A nanobody against a Chitinophaga acetyltransferase

The surface this nanobody covers, on a GNAT acetyltransferase domain-containing protein from Chitinophaga, spans helices, strands and loops. The helices and strands offer mostly hydrophobic side chains, along with an aspartate, while the loops carry arginines, a lysine and a tyrosine.

Target sequence: MKVLFETARLQVRTLAATDDAFILELLNTPSWLQYIGDRQIRTLADAQRYIMNNLLRLYAEQGYGAWVAVLKETGNAIGICGLFKRKYLDQPDIGFAFLPQAEGLGYGYEAATGTVEYSRQNFPFPACLPLHSQIITALYVC

Starting binder: QVQLVESGGGLVQVGGSLRLSCVVSGSVSDDYDIGWYRQAPGKRREMVADIVNQLFIFYAGSVKGRFTISRDNAKKTSYLQMNNVKPEDTGVYYCRLDDGGDYWGQGTQVTVSS

Predicted starting complex, target first:
């Protein structure tokens, strides 16, 4: 488990197998099941296997992936954010997802902003991305 | 072998709504990315919406707030709900699946009329 960066309210770190309870909760929220998909992760053991076999493997394969956003005030994991390479698009994109009780408080934007800054300093990004081609494109800078 | 079948395209008036479906069949686990792309006449195919690693949803800026992607793993189906459509939404809509391979549907035509 490694801390990558901090924002005003958030500490962003790598996933660890001990994030099983948080991952189990996040992947079973109603909006997750409705829109993102149901991976049928039902137990802590299921979540731990998913972390180890799928999420941590991305770090080894590409050097980035899903990171945990921790609220500094409480020490609790409240969401994920990170970089994801899409094969059809020849450049990574920024994603985030937060627990329902953490939505609407600006954490997603804060995490995305910090992720852009961290990534610019730590990874070779391709040329400037067109502003209109990204969901959070206003934050992408060269 | 993976097969993707889009449906739900057609004629829709400006400001209207349309729901596209993409049914996935063949030998595939649920461990794939799935998304919707579109191509207008004379233009390059562009991403409309993607579900990546079953963790994140991405939208093109031109459709954010109007279109909603979802997936139902039990039905092996992805949906694109298109609301408040505009003339620039006219084009052929393709479903794309990425499981390490790269698969495309045949496309479904959406035509927005005034």
């Amino acid at each position: 488990m490694k801390v990558l960066f901090e924002t005003a309210r958030l500490q962003v770190r790598t996933l660890a197998a001990t994030d099983d309870a948080f991952i189990l909760e996040l992947l079973n929220t109603p909006s997750w099941l409705q829109y993102i998909g149901d991976r049928q992760i039902r137990t802590l053991a299921d979540a731990q296997r998913y972390i180890m076999n799928n999420l941590l493997r991305l770090y080894a394969e590409q050097g980035y992936g899903a990171w945990v956003a921790v609220l500094k005030e409480t020490g609790n994991a409240i969401g994920i954010c990170g970089l994801f390479k899409r094969k059809y698009l020849d450049q990574p994109d920024i994603g985030f997802a937060f627990l329902p009780q953490a939505e609407g408080l600006g954490y997603g934007y804060e995490a995305a902003t910090g992720t852009v800054e961290y990534s610019r300093q730590n990874f070779p990004f391709p040329a400037c991305l067109p502003l209109h081609s990204q969901i959070i494109t206003a934050l992408y800078v060269c | 072998q993976v097969q993707l079948v889009e449906s739900g395209g057609g004629l829709v008036q400006v400001g209207g709504s349309l729901r596209l479906s993409c049914v996935v069949s063949g030998s595939v686990s649920d461990d794939y990315d799935i998304g919707w792309y579109r191509q207008a006449p004379g233009k390059r195919r562009e991403m409309v919406a993607d579900i990546v690693n079953q963790l994140f949803i991405f939208y093109a800026g031109s459709v954010k707030g109007r279109f909603t992607i979802s997936r139902d793993n039990a039905k092996k189906t992805s949906y694109l709900q298109m609301n408040n459509v505009k003339p620039e939404d006219t084009g052929v809509y393709y479903c794309r699946l990425d499981d390490g391979g790269d698969y495309w549907g045949q496309g479904t035509q959406v035509t927005v009329s005034s």

All structures and outcomes here are computed predictions, untested by experiment. Numbering runs sequentially along each chain, without an antibody scheme. Each candidate edits the running best binder and is compared with it.

If the binder carries F58→Y + G100→T + G101→S, does binding get stronger?

Result: No, predicted binding stays about the same, and the starting design is kept. The new tyrosine still rests against target D93 but trades I94 and G95 for H132. Binder position 100 only grazes target K87 either way, and 101 makes no lasting contact.

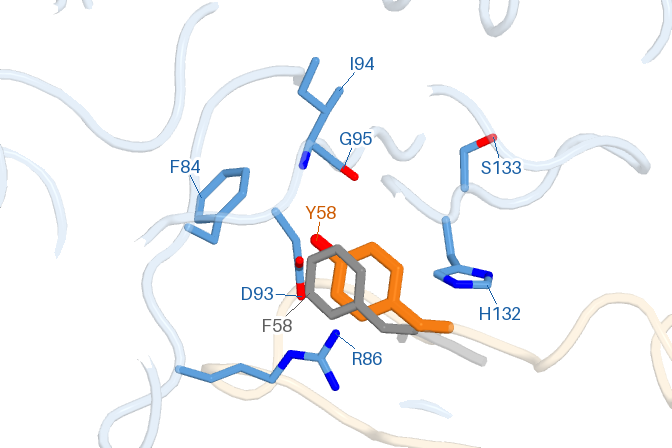
F58→Y, with the old side chain gray, the new one orange, and target residues including D93, I94, G95 and H132 blue. These views use one predicted model apiece and draw its polar contacts as dashes; the text counts only contacts that most of the models share.

What does D50→T + F58→I + D98→I do to affinity?

Result: It sharply lowers predicted affinity, leaving no reliable pose. Binder D50 and D98 originally form salt bridges with target R86 and K87, while F58 lies along the target's D93–G95 strand. Losing both charges and the ring may remove too much at once.

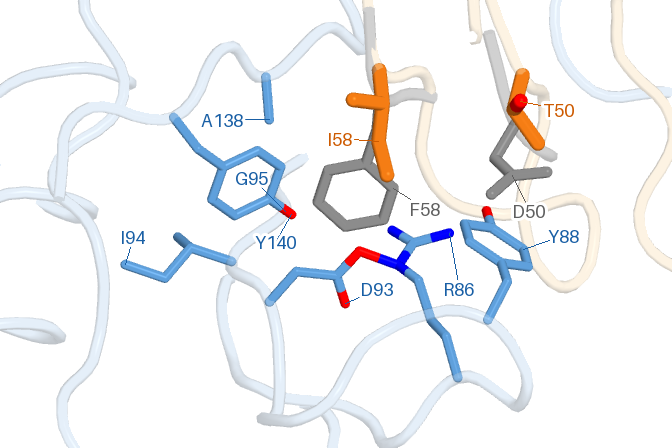
F58→I and D50→T near target R86, Y88, D93 and G95.

What is the verdict on D50→L + F56→N + R96→G?

Result: Strongly detrimental in the model, with no convincing placement of the binder. The edits remove the partners of target R86 and Y88, plus a ring that sits against target I80, F84, G95 and F96. A small, polar asparagine probably suits that greasy patch poorly, though its effect is not isolated.

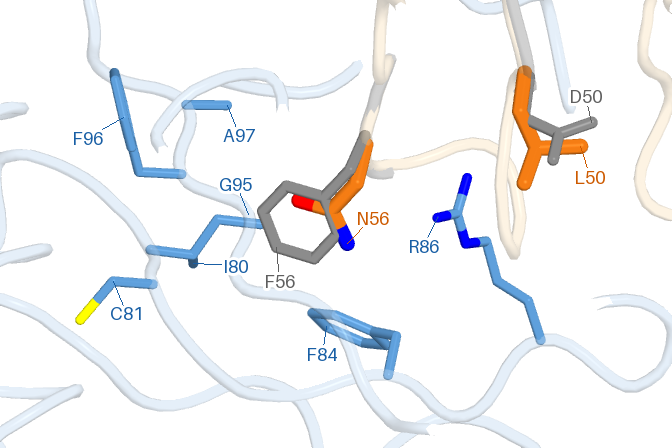
F56→N and D50→L laid onto the earlier pose, near target I80, F84, R86 and F96.

What is the binding consequence of L55→I + F58→R?

Result: Greatly reduced predicted binding, and no dependable pose. In the running best, binder L55 of CDR2 nestles against target W32, L55 and F84. Isoleucine branches closer to the backbone and may fit badly there, or the new arginine may be repelled by target R86.

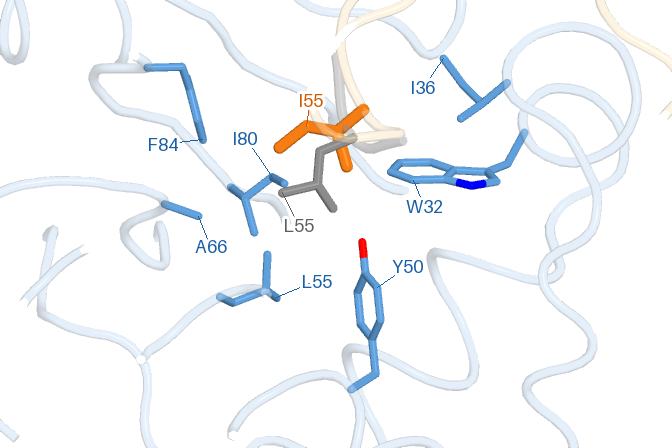
L55→I among target W32, L55, I80 and F84.

Does F58→K + Y59→L help or harm binding?

Result: It helps predicted binding greatly, and this becomes the running best. Where phenylalanine only packs, binder K58 makes a salt bridge with target D93, plausibly outweighing the like charge of nearby R86. Binder L59 just brushes target Q134, and elsewhere binder D33 gains a salt bridge with R86. Neither edit can take sole credit.

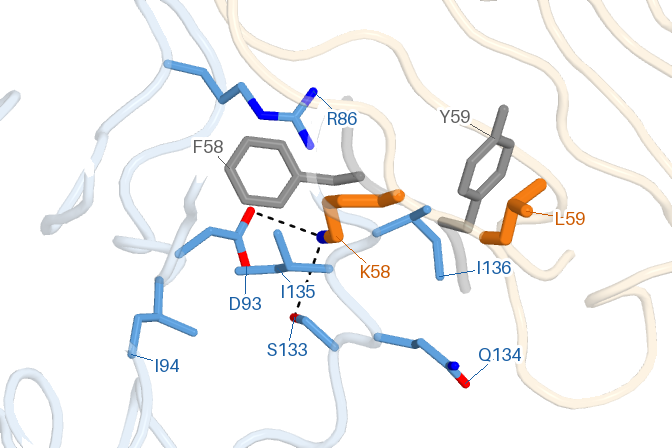
F58→K and Y59→L near target R86, D93 and Q134.

If the binder carries I51→V + Q54→D + D98→F, does binding get stronger?

Result: No, it is predicted to weaken greatly, and the pose becomes uncertain. Binder I51 and Q54 otherwise lean on target I36 and R39, and D98 hydrogen-bonds to the backbone of target Y88 and L89. Phenylalanine's side chain cannot make those bonds, and valine may fall short of I36.

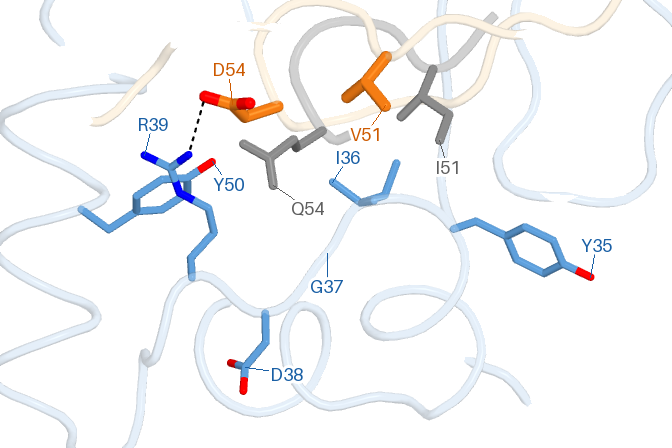
Q54→D and I51→V near target Y35, I36 and R39.

What does D31→W + I51→L + V52→W do to affinity?

Result: Predicted affinity falls steeply, with no trustworthy pose. The CDR1 edit removes an acid paired with target R39 and K87, while the CDR2 edits reshape side chains touching target I36 and R86. The bulky tryptophans may also crowd the interface.

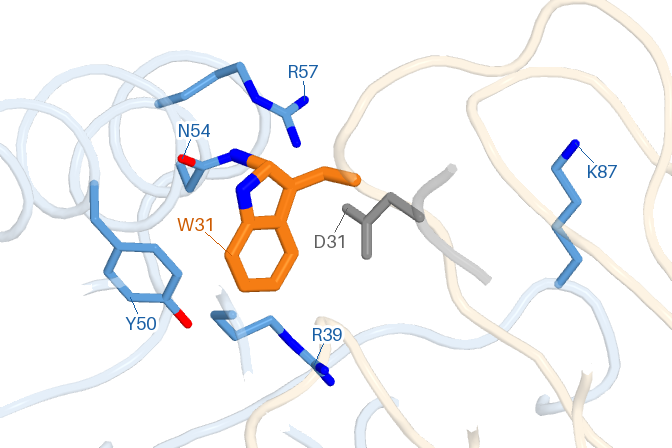
D31→W near target R39, R57 and K87.

What is the verdict on N53→L + F56→Y + D102→E?

Result: Beneficial in the model, so all three carry forward. Binder L53 keeps the backbone hydrogen bond to target R39 and adds hydrophobic contact with F84. Binder Y56 stays against F84 and G95 while gaining a hydrogen bond to target D93. These additions probably outweigh binder position 102 losing touch with target Y88.

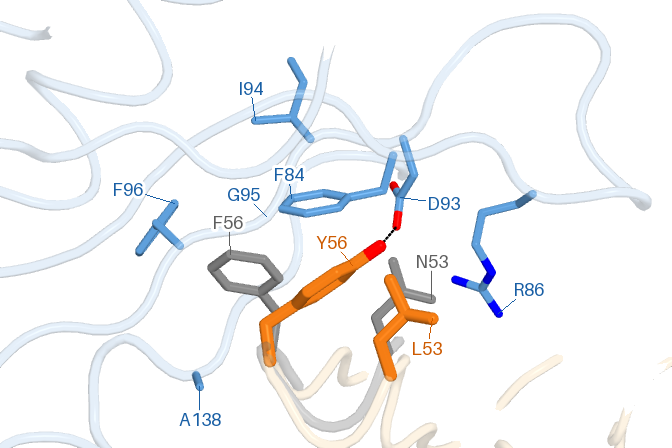
F56→Y and N53→L near target F84, R86, D93 and G95.

What is the binding consequence of D31→G + L59→I + R96→H?

Result: Much weaker predicted binding, without a settled pose. Binder L59 and R96 only skim target I136 and Y88, so losing the salt bridge from D31 to target R39 is a natural suspect, though the edits cannot be separated.

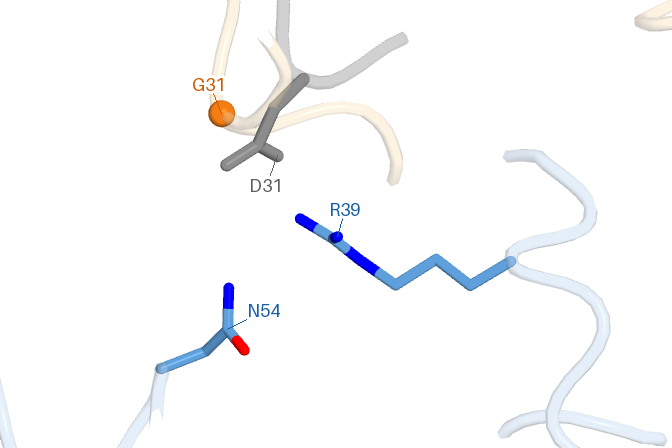
D31→G laid onto the earlier pose, near target R39 and N54.

Does K58→F + L59→Y help or harm binding?

Result: It harms predicted binding badly, and the pose shifts. Binder F58 spreads across target R86 and D93–G95, while Y59 finds no steady partner. Target D93 loses both its salt bridge and its hydrogen bond from binder Y56, suggesting that extra packing is a poor substitute for those polar contacts.

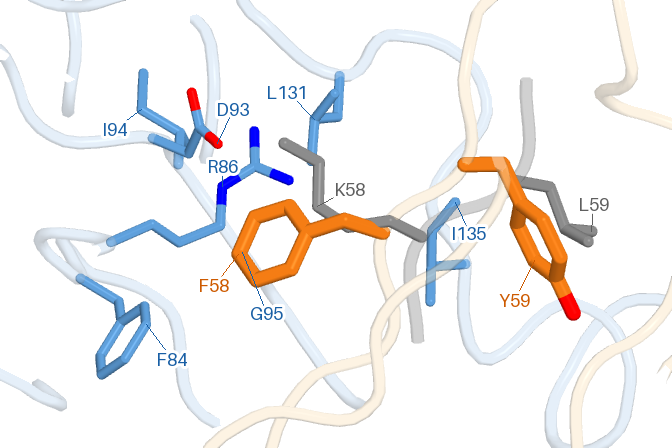
K58→F and L59→Y near target R86, D93, I94 and G95.

If the binder carries D31→N + L55→G + G100→S, does binding get stronger?

Result: No, it is expected to weaken severely, and no clear pose emerges. Glycine at 55 likely leaves a hole against target W32, L55, I80 and F84. The other edits neutralize the partner of target R39 and alter a CDR3 residue with a backbone hydrogen bond to target K87.

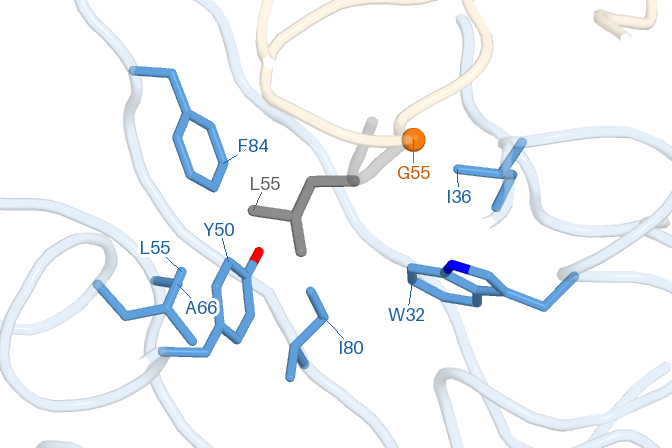
L55→G laid onto the earlier pose, among target W32, L55, I80 and F84.

What does Q54→L + L59→Y do to affinity?

Result: It lowers predicted affinity. Leucine lies against target R39 as glutamine does, while position 59 loses its faint touch on target I136 and binder R71 stops packing against target I36. Other contacts appear, so these changes do not clearly explain the drop.

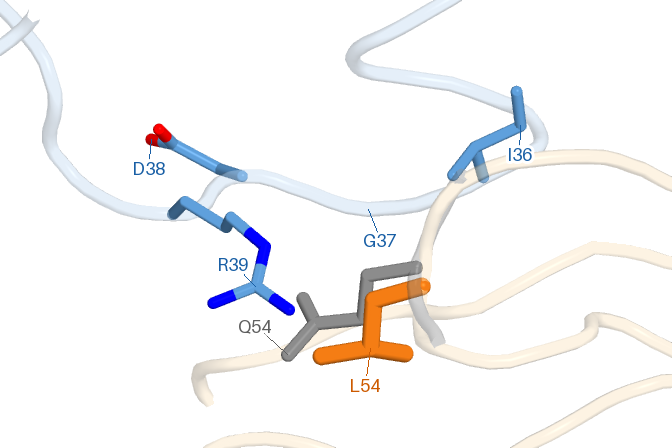
Q54→L near target I36, G37, D38 and R39.

What is the verdict on V28→I + D50→Y + G100→Q?

Result: Predicted to be beneficial, making this the running best. Binder D50 by now hardly reaches target Y88, whereas tyrosine packs against it, and binder D33 and M47 join in. Enclosing that ring is the likeliest source of the gain, since binder I28 stays off the target and Q100 keeps the existing backbone hydrogen bond to K87.

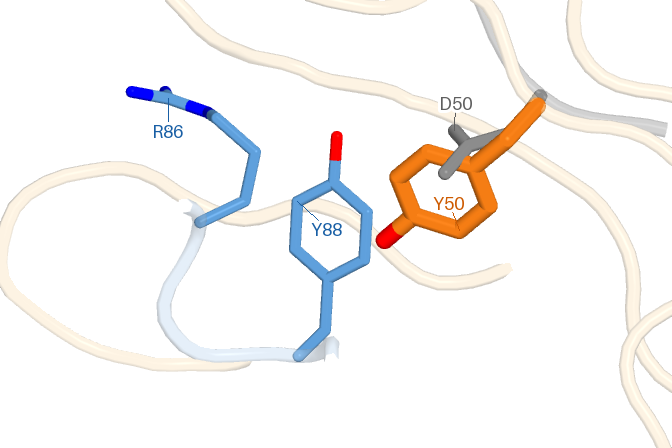
D50→Y beside target R86 and Y88.

What is the binding consequence of Y50→I + Q100→G?

Result: Reduced binding in the model. Binder I50 only grazes target Y88, M47 loses its contact there, and G100 lacks the hydrogen bond to target K87. New salt bridges from binder D30 and D31 to target R39 and R57 apparently do not compensate.

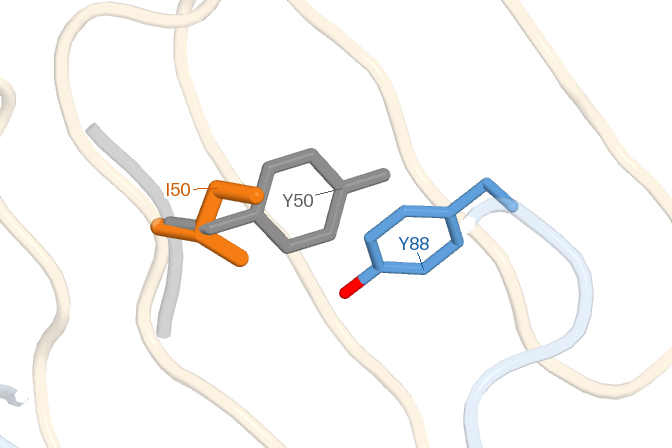
Y50→I beside target Y88.

Does L53→I + L55→F help or harm binding?

Result: It does major harm to predicted binding, leaving the pose unresolved. In the running best both leucines meet target F84, with binder L55 also against W32, L55 and I80 of the target. Both replacements are hydrophobic, so shape is the probable problem.

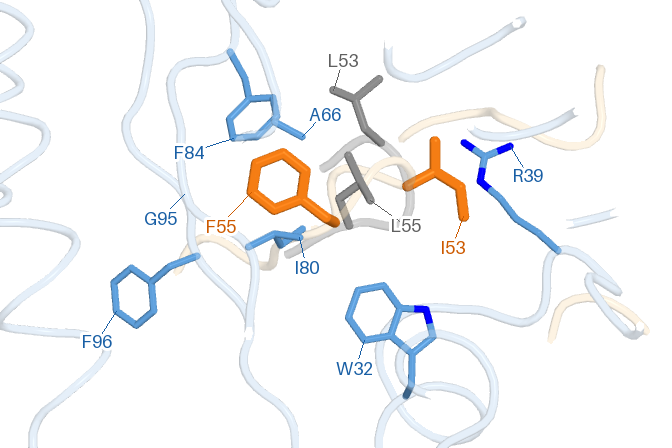
L55→F and L53→I laid onto the earlier pose, near target W32, R39, I80 and F84.

If the binder carries L53→F + I57→V + D99→M, does binding get stronger?

Result: No, predicted binding is far weaker. Binder F53 additionally reaches target L58 and K85, but position 57 exchanges packing on target Y35 and I36 for backbone hydrogen bonds with I136 and A138. Binder M99 makes no stable contact, and D31 loses its salt bridge with target R39. The lost contacts may matter more than the new ones.

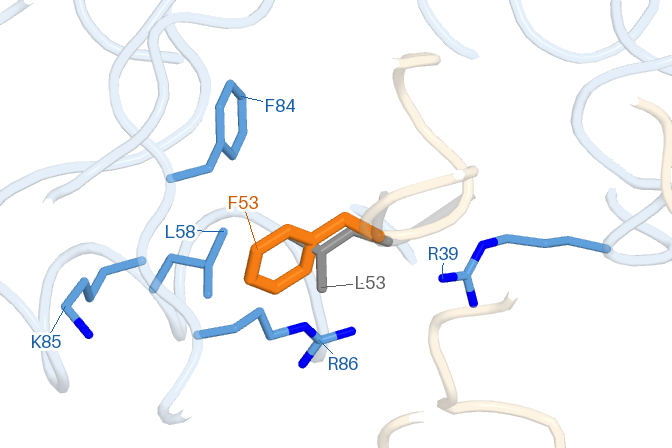
L53→F near target R39, L58, F84, K85 and R86.

The overall best design carries V28→I + D50→Y + N53→L + F56→Y + F58→K + Y59→L + G100→Q + D102→E. It is predicted to bind far better than the start, with a confidently modelled interface.

Final binder: QVQLVESGGGLVQVGGSLRLSCVVSGSISDDYDIGWYRQAPGKRREMVAYIVLQLYIKLAGSVKGRFTISRDNAKKTSYLQMNNVKPEDTGVYYCRLDDQGEYWGQGTQVTVSS

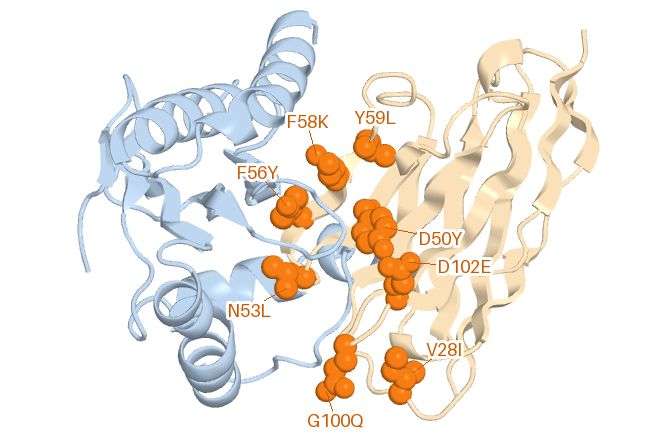
The final complex, with the target pale blue, the binder pale orange and side chains that differ from the start as orange spheres.

The predictions favor a binder built around CDR2. Leucines at 53 and 55 cover the hydrophobic patch around target F84, and isoleucines at 51 and 57 cover the helix bearing target Y35 and I36, supported by framework S70 and R71. Target D93 appears to want polar partners: a tyrosine hydroxyl at binder 56 and a lysine at 58, the latter gained together with leucine at 59.

Along the target's loops, the predictions favor a tyrosine at binder 50 against Y88, acids at binder 31 and 33 facing R39 and R86, and a backbone hydrogen bond from binder 100 to K87. They disfavor replacing binder L55 or D31, since every candidate that does so fares far worse, though always with other edits aboard. They also argue against adding hydrophobic bulk at the expense of the polar contacts with target D93 and R39.